Engineer: Which surface does this binder cover?

Analyst: A patch of hydrophobic side chains, bordered by acidic ones, on PTS sorbitol transporter subunit IIA from an unclassified Lactobacillus.

Engineer: Here is the target: MEFKTKITRIGSDALKAEDQMIVLFGTAVTDEIAEVSLGQEFIDPSTQKKFTIEAGDSILIGSKKYLVNYVGRMTQENMRSIGHVNLIFNTTDNHLASAVYLDGEMDPADISLGTIITYAKS

And the starting 77-residue minibinder: MKKKLDPEELRDLLKSIFRNFLDDEDYEDFSKKLDDIVDSNKGDVEGLKSFVEEYVPKKFPQLVSFFEKIFQIFIKR

Backbone model:
């Protein structure tokens, strides 16, 4: 079972290559948070409450595939409730509770309004 | 007149961010510390900023840039 979202908003400071981190929300946020985050919306909203993710799964940003190394214990519930996750690239240290840790580097050029993020089971 | 920066507003913004990022135990500890800062004689925006600038690098270094941006945005309001 796959879960797909579409990028609906990109804060002006949300995509910096040096950060190697993407902050996603699926609900309204404050102006401050909006500036430093991305908005995402489930393509099929009925699947949001069924969202699952585990280490060994994959995330595709457009066509670029990343292996999921670690999943923070709050990630499933935050995705099911408010569409929130932190995508963290190139590290597994200092595990954040609402995060997915990915194998590989983030490239801001891969993300635009309308980009599809696919959360795929292994 | 010039709008004065409200430490209660910054505390509430920080709580809303960390509510989403931290598990319940870490959030409760963090939230109590922010409340103590606001309720003390040192309860100002700079005190909250200094606390987060010490806390984040030690616990979640990947969030340092994120909070630097948040503070810049909040202070410029």
């Amino acid at each position: 079972m796959e879960f797909k979202t579409k990028i609906t908003r990109i804060g002006s400071d949300a995509l910096k290559a040096e950060d190697q981190m993407i902050v996603l929300f699926g609900t309204a946020v404050t102006d401050e948070i909006a500036e430093v985050s991305l908005g995402q919306e489930f393509i099929d909203p009925s699947t949001q409450k069924k969202f699952t993710i585990e280490a060994g799964d994959s995330i595709l940003i457009g066509s670029k595939k990343y292996l999921v190394n670690y999943v923070g214990r709050m990630t499933q519930e935050n995705m099911r409730s408010i569409g929130h996750v932190n995508l963290i690239f190139n590290t597994t240290d200092n595990h954040l509770a609402s995060a997915v840790y990915l194998d590989g580097e983030m490239d801001p050029a891969d993300i635009s309004l309308g980009t599809i993020i696919t959360y795929a089971k292994s | 007149m010039k709008k004065k920066l409200d430490p209660e507003e910054l505390r509430d913004l920080l709580k809303s961010i960390f509510r989403n990022f931290l598990d319940d135990e870490d959030y409760e500890d963090f939230s109590k510390k922010l409340d103590d800062i606001v309720d003390s004689n040192k309860g100002d925006v700079e005190g909250l900023k200094s606390f987060v600038e010490e806390y984040v690098p030690k616990k979640f270094p990947q969030l340092v840039s994120f909070f630097e941006k948040i503070f810049q945005i909040f202070i410029k309001r």

Analyst: Binder helices 1 and 4 supply most contacts. All structures are computed, not measured, and each outcome reflects how a prediction rates the interface. Every step modifies the best design so far, called the reference.

Engineer: What happens with L63->M and K69->I?

Analyst: In helix 4, L63 rests on target M21 and L96, while K69 touches target V36, bonds to D13's backbone and forms a salt bridge with D19. The modelled interface deteriorates sharply. No reliable pose emerges; isoleucine's inability to make lysine's polar bonds may contribute.

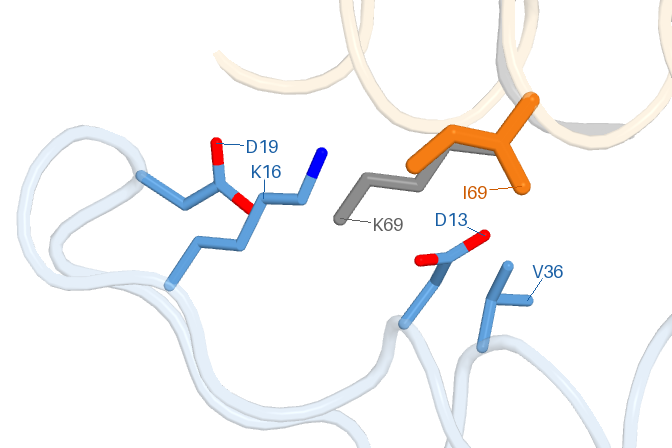
K69->I overlaid on the reference pose, with the old side chain gray, the new orange, and target D13, K16, D19 and V36 blue. Here and below, any dashes link polar atoms that lie close in one sampled model; the text counts only contacts that most of the models share.

Engineer: And S65->N?

Analyst: S65, in helix 4, hydrogen-bonds to target D19. The replacement is predicted to be beneficial and joins the reference. Asparagine keeps that bond, perhaps with better reach, though the contacts show no clear cause.

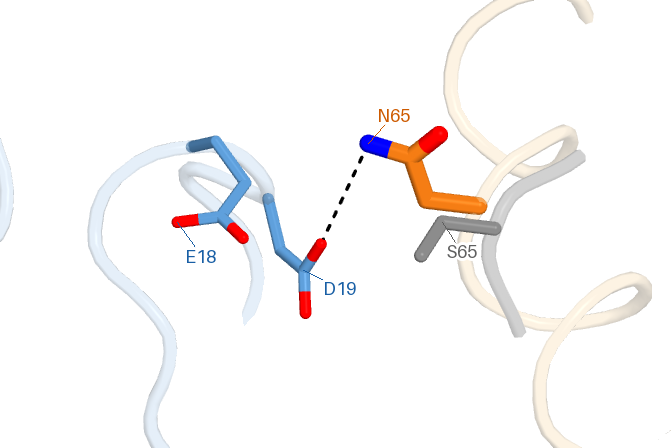
S65->N beside target E18 and D19.

Engineer: What about L22->R with D23->T?

Analyst: In the loop after helix 1, L22 grazes target M74 and A97, and D23 pairs with target R73. This step is expected to hurt badly. R22 meets target M74 and bonds to N78, but the salt bridge disappears and binder F21 loses packing, which may outweigh those gains.

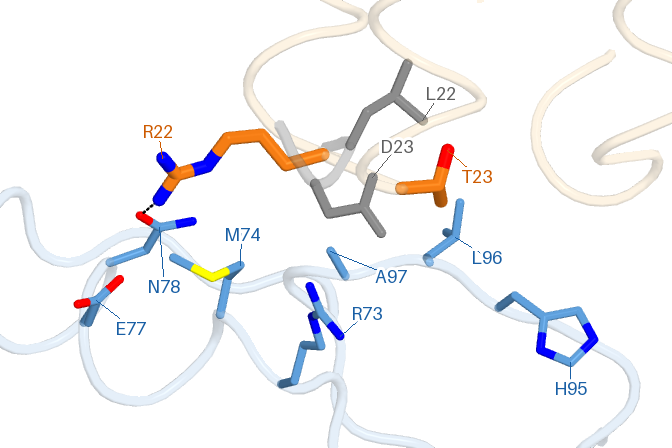
L22->R and D23->T near target R73, M74, N78 and A97.

Engineer: How do E46->N and R77->Q fare?

Analyst: E46, in helix 3, has no lasting target contact; terminal R77 forms a salt bridge with target E32. The pair is predicted to be strongly deleterious. Neither new residue holds the target, so losing the charge pair is a plausible cause.

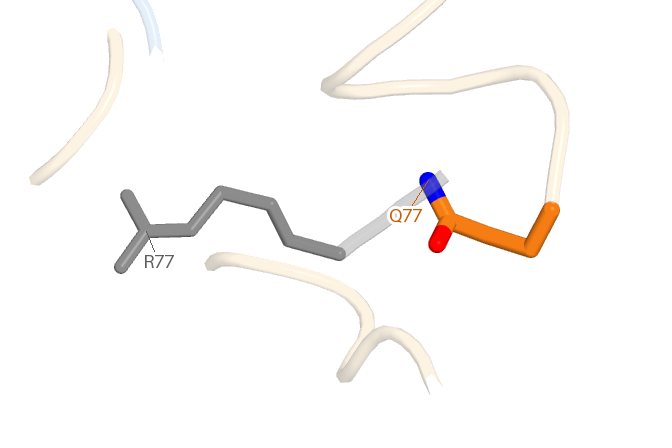
R77->Q, with the old binder overlaid on the new pose and no target residue near enough to draw.

Engineer: Suppose D23->N comes with Q62->H.

Analyst: D23 pairs with target R73, and Q62, in helix 4, hydrogen-bonds to target Y101 and N94's backbone. The modelled interface deteriorates greatly, leaving the binder's placement uncertain. Removing a charge or exchanging a flexible amide for a ring could each be responsible.

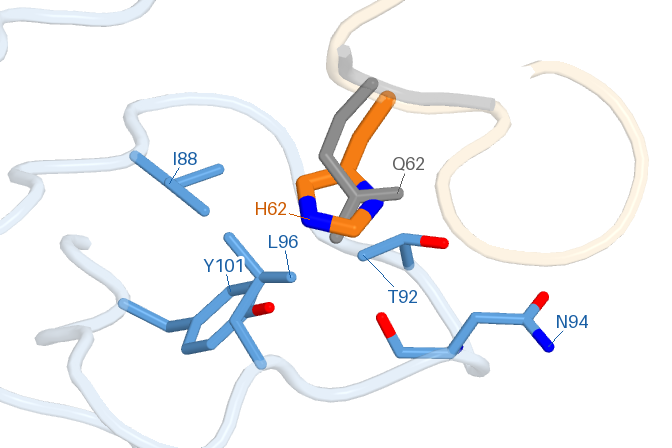
Q62->H overlaid on the reference pose, near target I88, N94 and Y101.

Engineer: What of E9->F and F60->L?

Analyst: E9, in helix 1, lies near the like-charged target E32, and loop residue F60 leans on target L96. These replacements are expected to hurt severely. There is no dependable pose, but losing the aromatic ring at 60 may cost more than easing repulsion gains.

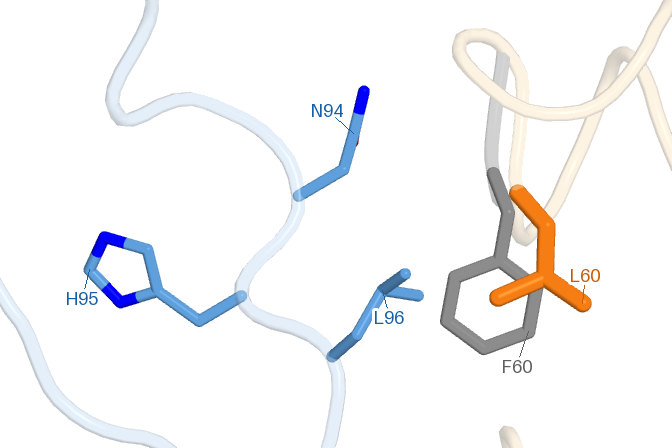
F60->L beside target N94, H95 and L96.

Engineer: And K69->E with I73->W?

Analyst: K69 bonds to target D13 and D19; I73, a turn further along, touches target E32 and E35. The prediction is strongly deleterious, with no trustworthy placement. Glutamate probably repels this acidic rim, although tryptophan's bulk could also interfere.

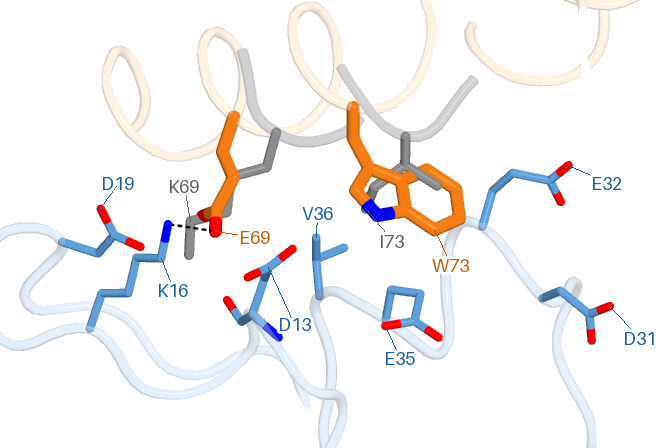
K69->E and I73->W among target D13, D19, E32 and E35.

Engineer: What does L13->N do alone?

Analyst: L13, in helix 1, lies against target E32 and I33. The modelled interface deteriorates markedly. Asparagine makes no stable contact, and binder F21 and I70 lose some of theirs, suggesting that leucine helps seat both helices.

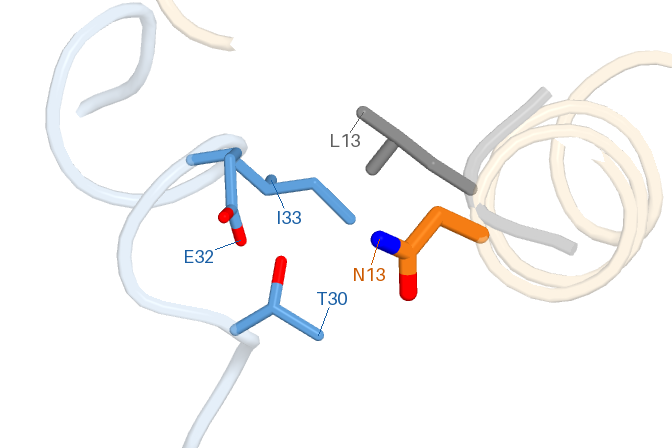
L13->N near target T30, E32 and I33.

Engineer: And L13->E?

Analyst: Starting from the same leucine against target E32 and I33, this is expected to hurt greatly. Glutamate hydrogen-bonds to target T30 but brings negative charge close to E32. Both polar replacements suggest that this position needs hydrophobic packing.

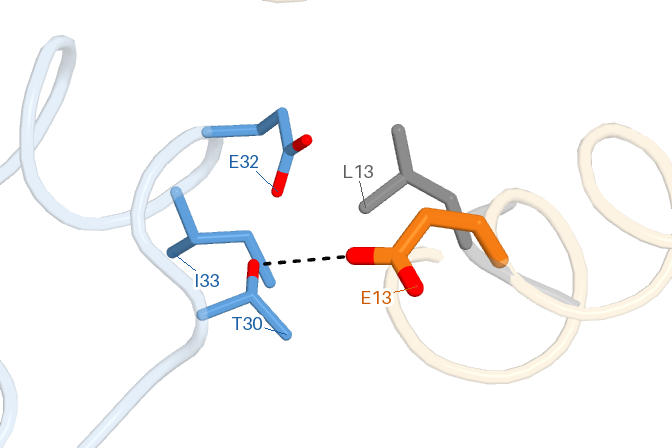
L13->E near target T30, E32 and I33.

Engineer: How about L10->I and Q62->E?

Analyst: L10, in helix 1, has no persistent target partner; Q62 bonds to target N94 and Y101. The modelled interface improves, and both replacements enter the reference. E62 keeps the bond to target Y101, adds bonds to H95's backbone and side chain, and touches I88 and D93. That network may outweigh repulsion from target D93 and the loss of binder N65's bond to target D19, though neither replacement is isolated.

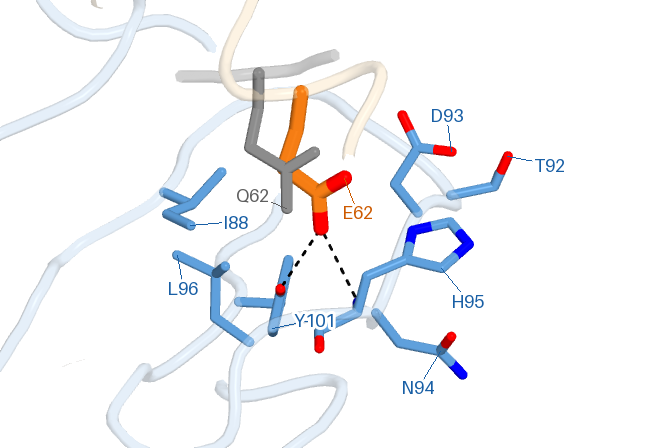
Q62->E among target I88, D93, H95 and Y101.

Engineer: What follows from E62->Q with L63->N?

Analyst: E62 bonds to target H95 and Y101, and L63 covers target M21 and L96. The step is predicted to be highly deleterious, and the pose is unresolved. Since glutamine served at 62 earlier, suspicion falls on placing polar asparagine against hydrophobic side chains.

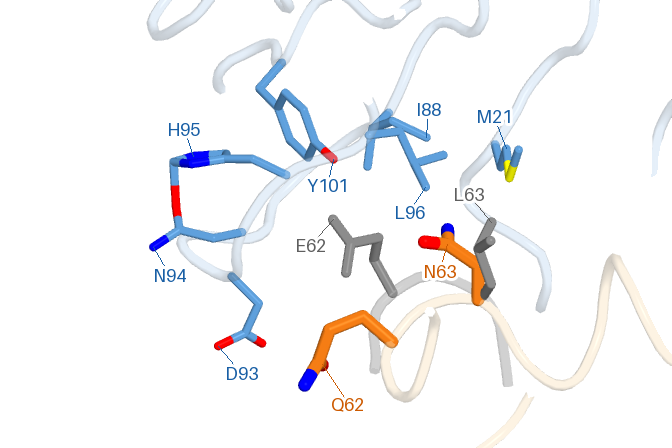
E62->Q and L63->N near target M21, H95, L96 and Y101.

Engineer: And N20->H plus F74->Y?

Analyst: N20, in helix 1, touches target F25 and H84, and its backbone bonds to target N78. F74, in helix 4, meets target E32 and E35. The modelled interface deteriorates substantially. H20's backbone bonds to target H84 instead, Y74 retains only target E32, and binder K2 loses its salt bridge to target E35. Either larger side chain might shift the binder.

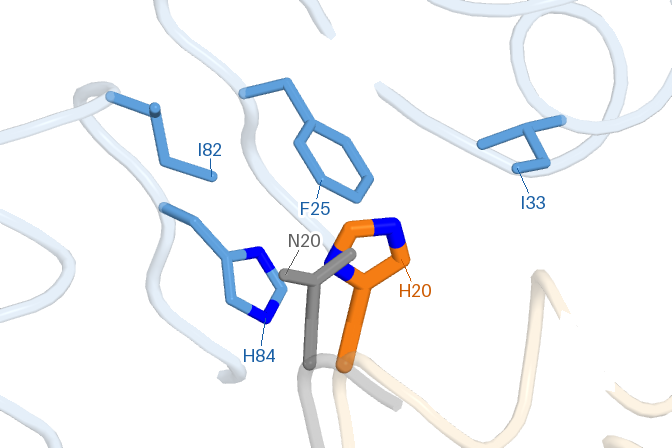
N20->H beside target F25, I33, I82 and H84.

Engineer: What about I17->W and L22->F?

Analyst: I17, in helix 1, sits on target I33, while L22 skims target M74, L96 and A97. Together they are expected to hurt considerably. W17 reaches target E32 as well, but binder L13 loses that contact and F22 stays peripheral. Tryptophan may be crowding its neighbour.

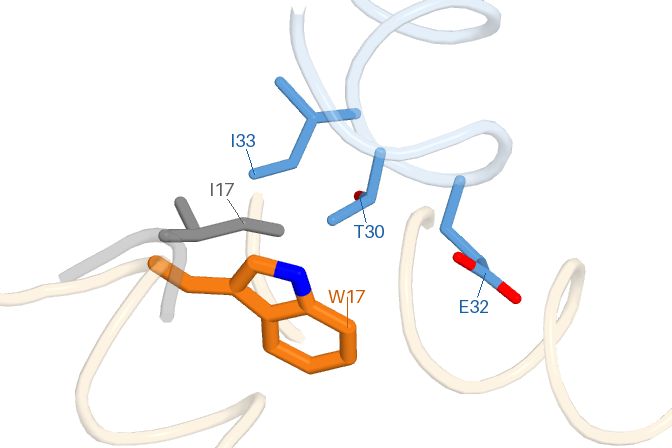
I17->W near target T30, E32 and I33.

Engineer: Take F21->L with E62->F.

Analyst: F21, ending helix 1, nestles among target M21, V23, H84 and N86, with backbone bonds to A97 and S98. E62 bonds to target H95 and Y101. The predicted effect is severely deleterious. No credible pose remains, plausibly because both aromatic packing and a polar network are removed.

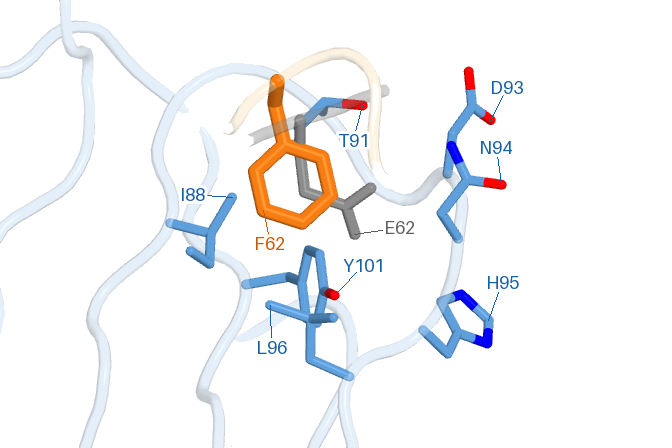
E62->F among target I88, D93, H95 and Y101.

Engineer: And F21->V with L63->M?

Analyst: F21 occupies that same hollow, and L63 contacts target M21 and L96. The modelled interface deteriorates steeply. Methionine keeps leucine's partners, whereas V21 retains only a backbone bond to target A97. Valine is probably too small to substitute for the ring.

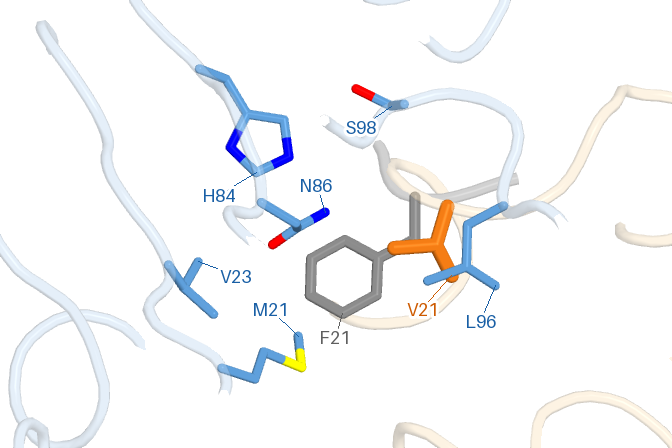
F21->V near target M21, V23, H84 and N86.

Engineer: How do S16->E and R19->F compare?

Analyst: Both lie in helix 1, where S16 brushes target I33 and R19 has no regular target contact. The pair is expected to help and becomes the reference. E16 hydrogen-bonds to target T30 and lies against T30 and I33, while F19 stays unengaged. Glutamate's longer reach is the likelier explanation, though the two are not separated.

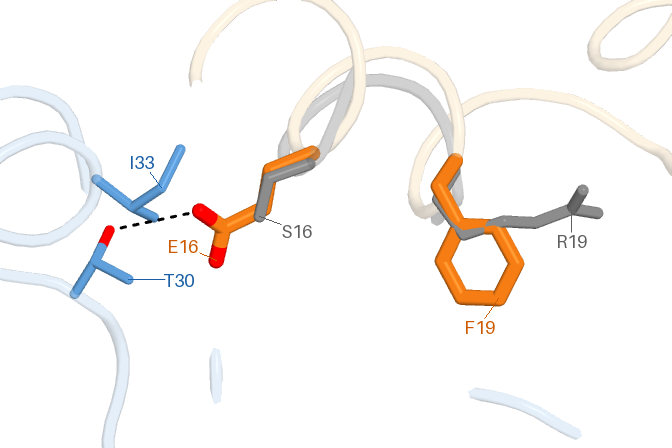
S16->E and R19->F with target T30 and I33.

Engineer: What about E62->K and N65->H?

Analyst: E62 bonds to target H95 and Y101, and N65 now bonds to target E18's backbone. This is predicted to be very deleterious, with no convincing placement. Despite nearby target D93, lysine may be unable to replace glutamate's hydrogen bonds, and histidine may also fit poorly.

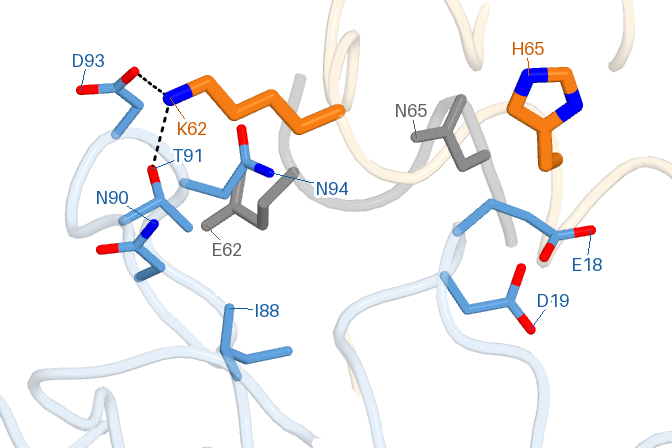
E62->K and N65->H near target E18, D19, I88 and D93.

Engineer: And K3->R with L13->I?

Analyst: K3, in the opening loop, only grazes target E32; L13 touches target E32 and I33. The modelled interface deteriorates. R3 has no consistent contact, and I13 keeps only target E32. Leucine's shape may therefore matter alongside its hydrophobicity.

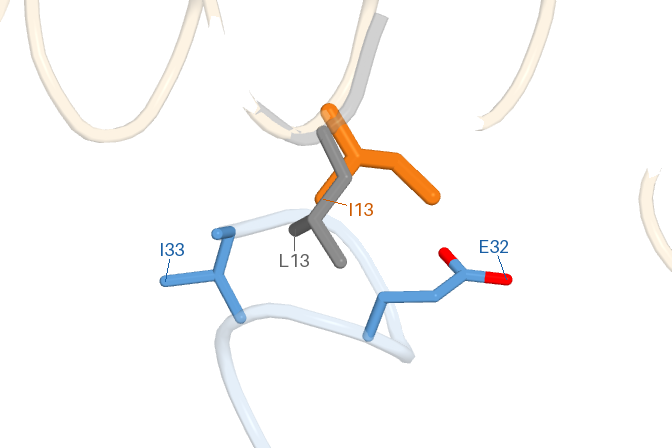
L13->I beside target E32 and I33.

Engineer: What happens with L22->H and P61->D?

Analyst: L22 lightly contacts target L96 and A97, and P61, starting helix 4, rests on target H95. The step is expected to hurt heavily. The pose is indeterminate, but aspartate could sacrifice proline's packing and rigidity while adding charge near target D93.

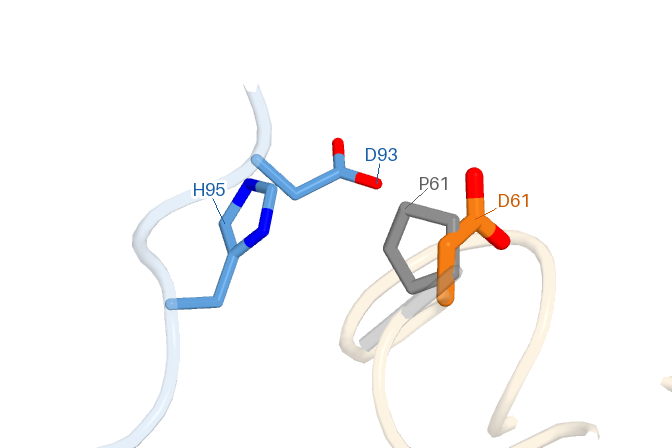
P61->D overlaid on the reference pose, near target D93 and H95.

Engineer: Which design is best overall?

Analyst: The one carrying L10->I, S16->E, R19->F, Q62->E and S65->N, whose modelled interface improves greatly over the start and is confidently placed: MKKKLDPEEIRDLLKEIFFNFLDDEDYEDFSKKLDDIVDSNKGDVEGLKSFVEEYVPKKFPELVNFFEKIFQIFIKR

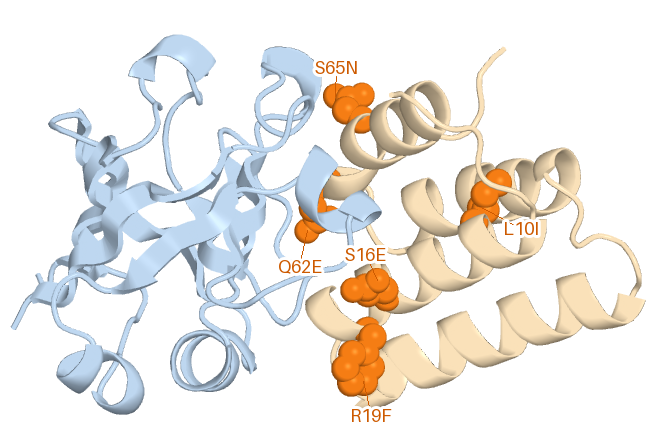
The final complex, with the target pale blue, the binder pale orange and the replaced side chains as orange spheres.

Engineer: So what does this target want?

Analyst: The predictions favor a closely fitted hydrophobic centre: aromatic F21 against target M21, V23, H84 and N86, leucine at 13 against target E32 and I33, and a nonpolar residue at 63 over target M21 and L96. Binder I17, F60, P61 and F66 extend that packing, although F66 is never varied.

Around it, they favor glutamate at 62 for target H95 and Y101, glutamate at 16 for target T30, asparagine at 65 near target E18 and D19, and lysine at 69 for target D13 and D19.

They argue most directly against polar residues at binder position 13. Less certainly, because the replacements come in pairs, they discourage shrinking F21, enlarging I17, making 63 polar, putting rings or lysine at 62, and removing the positive charge at 69.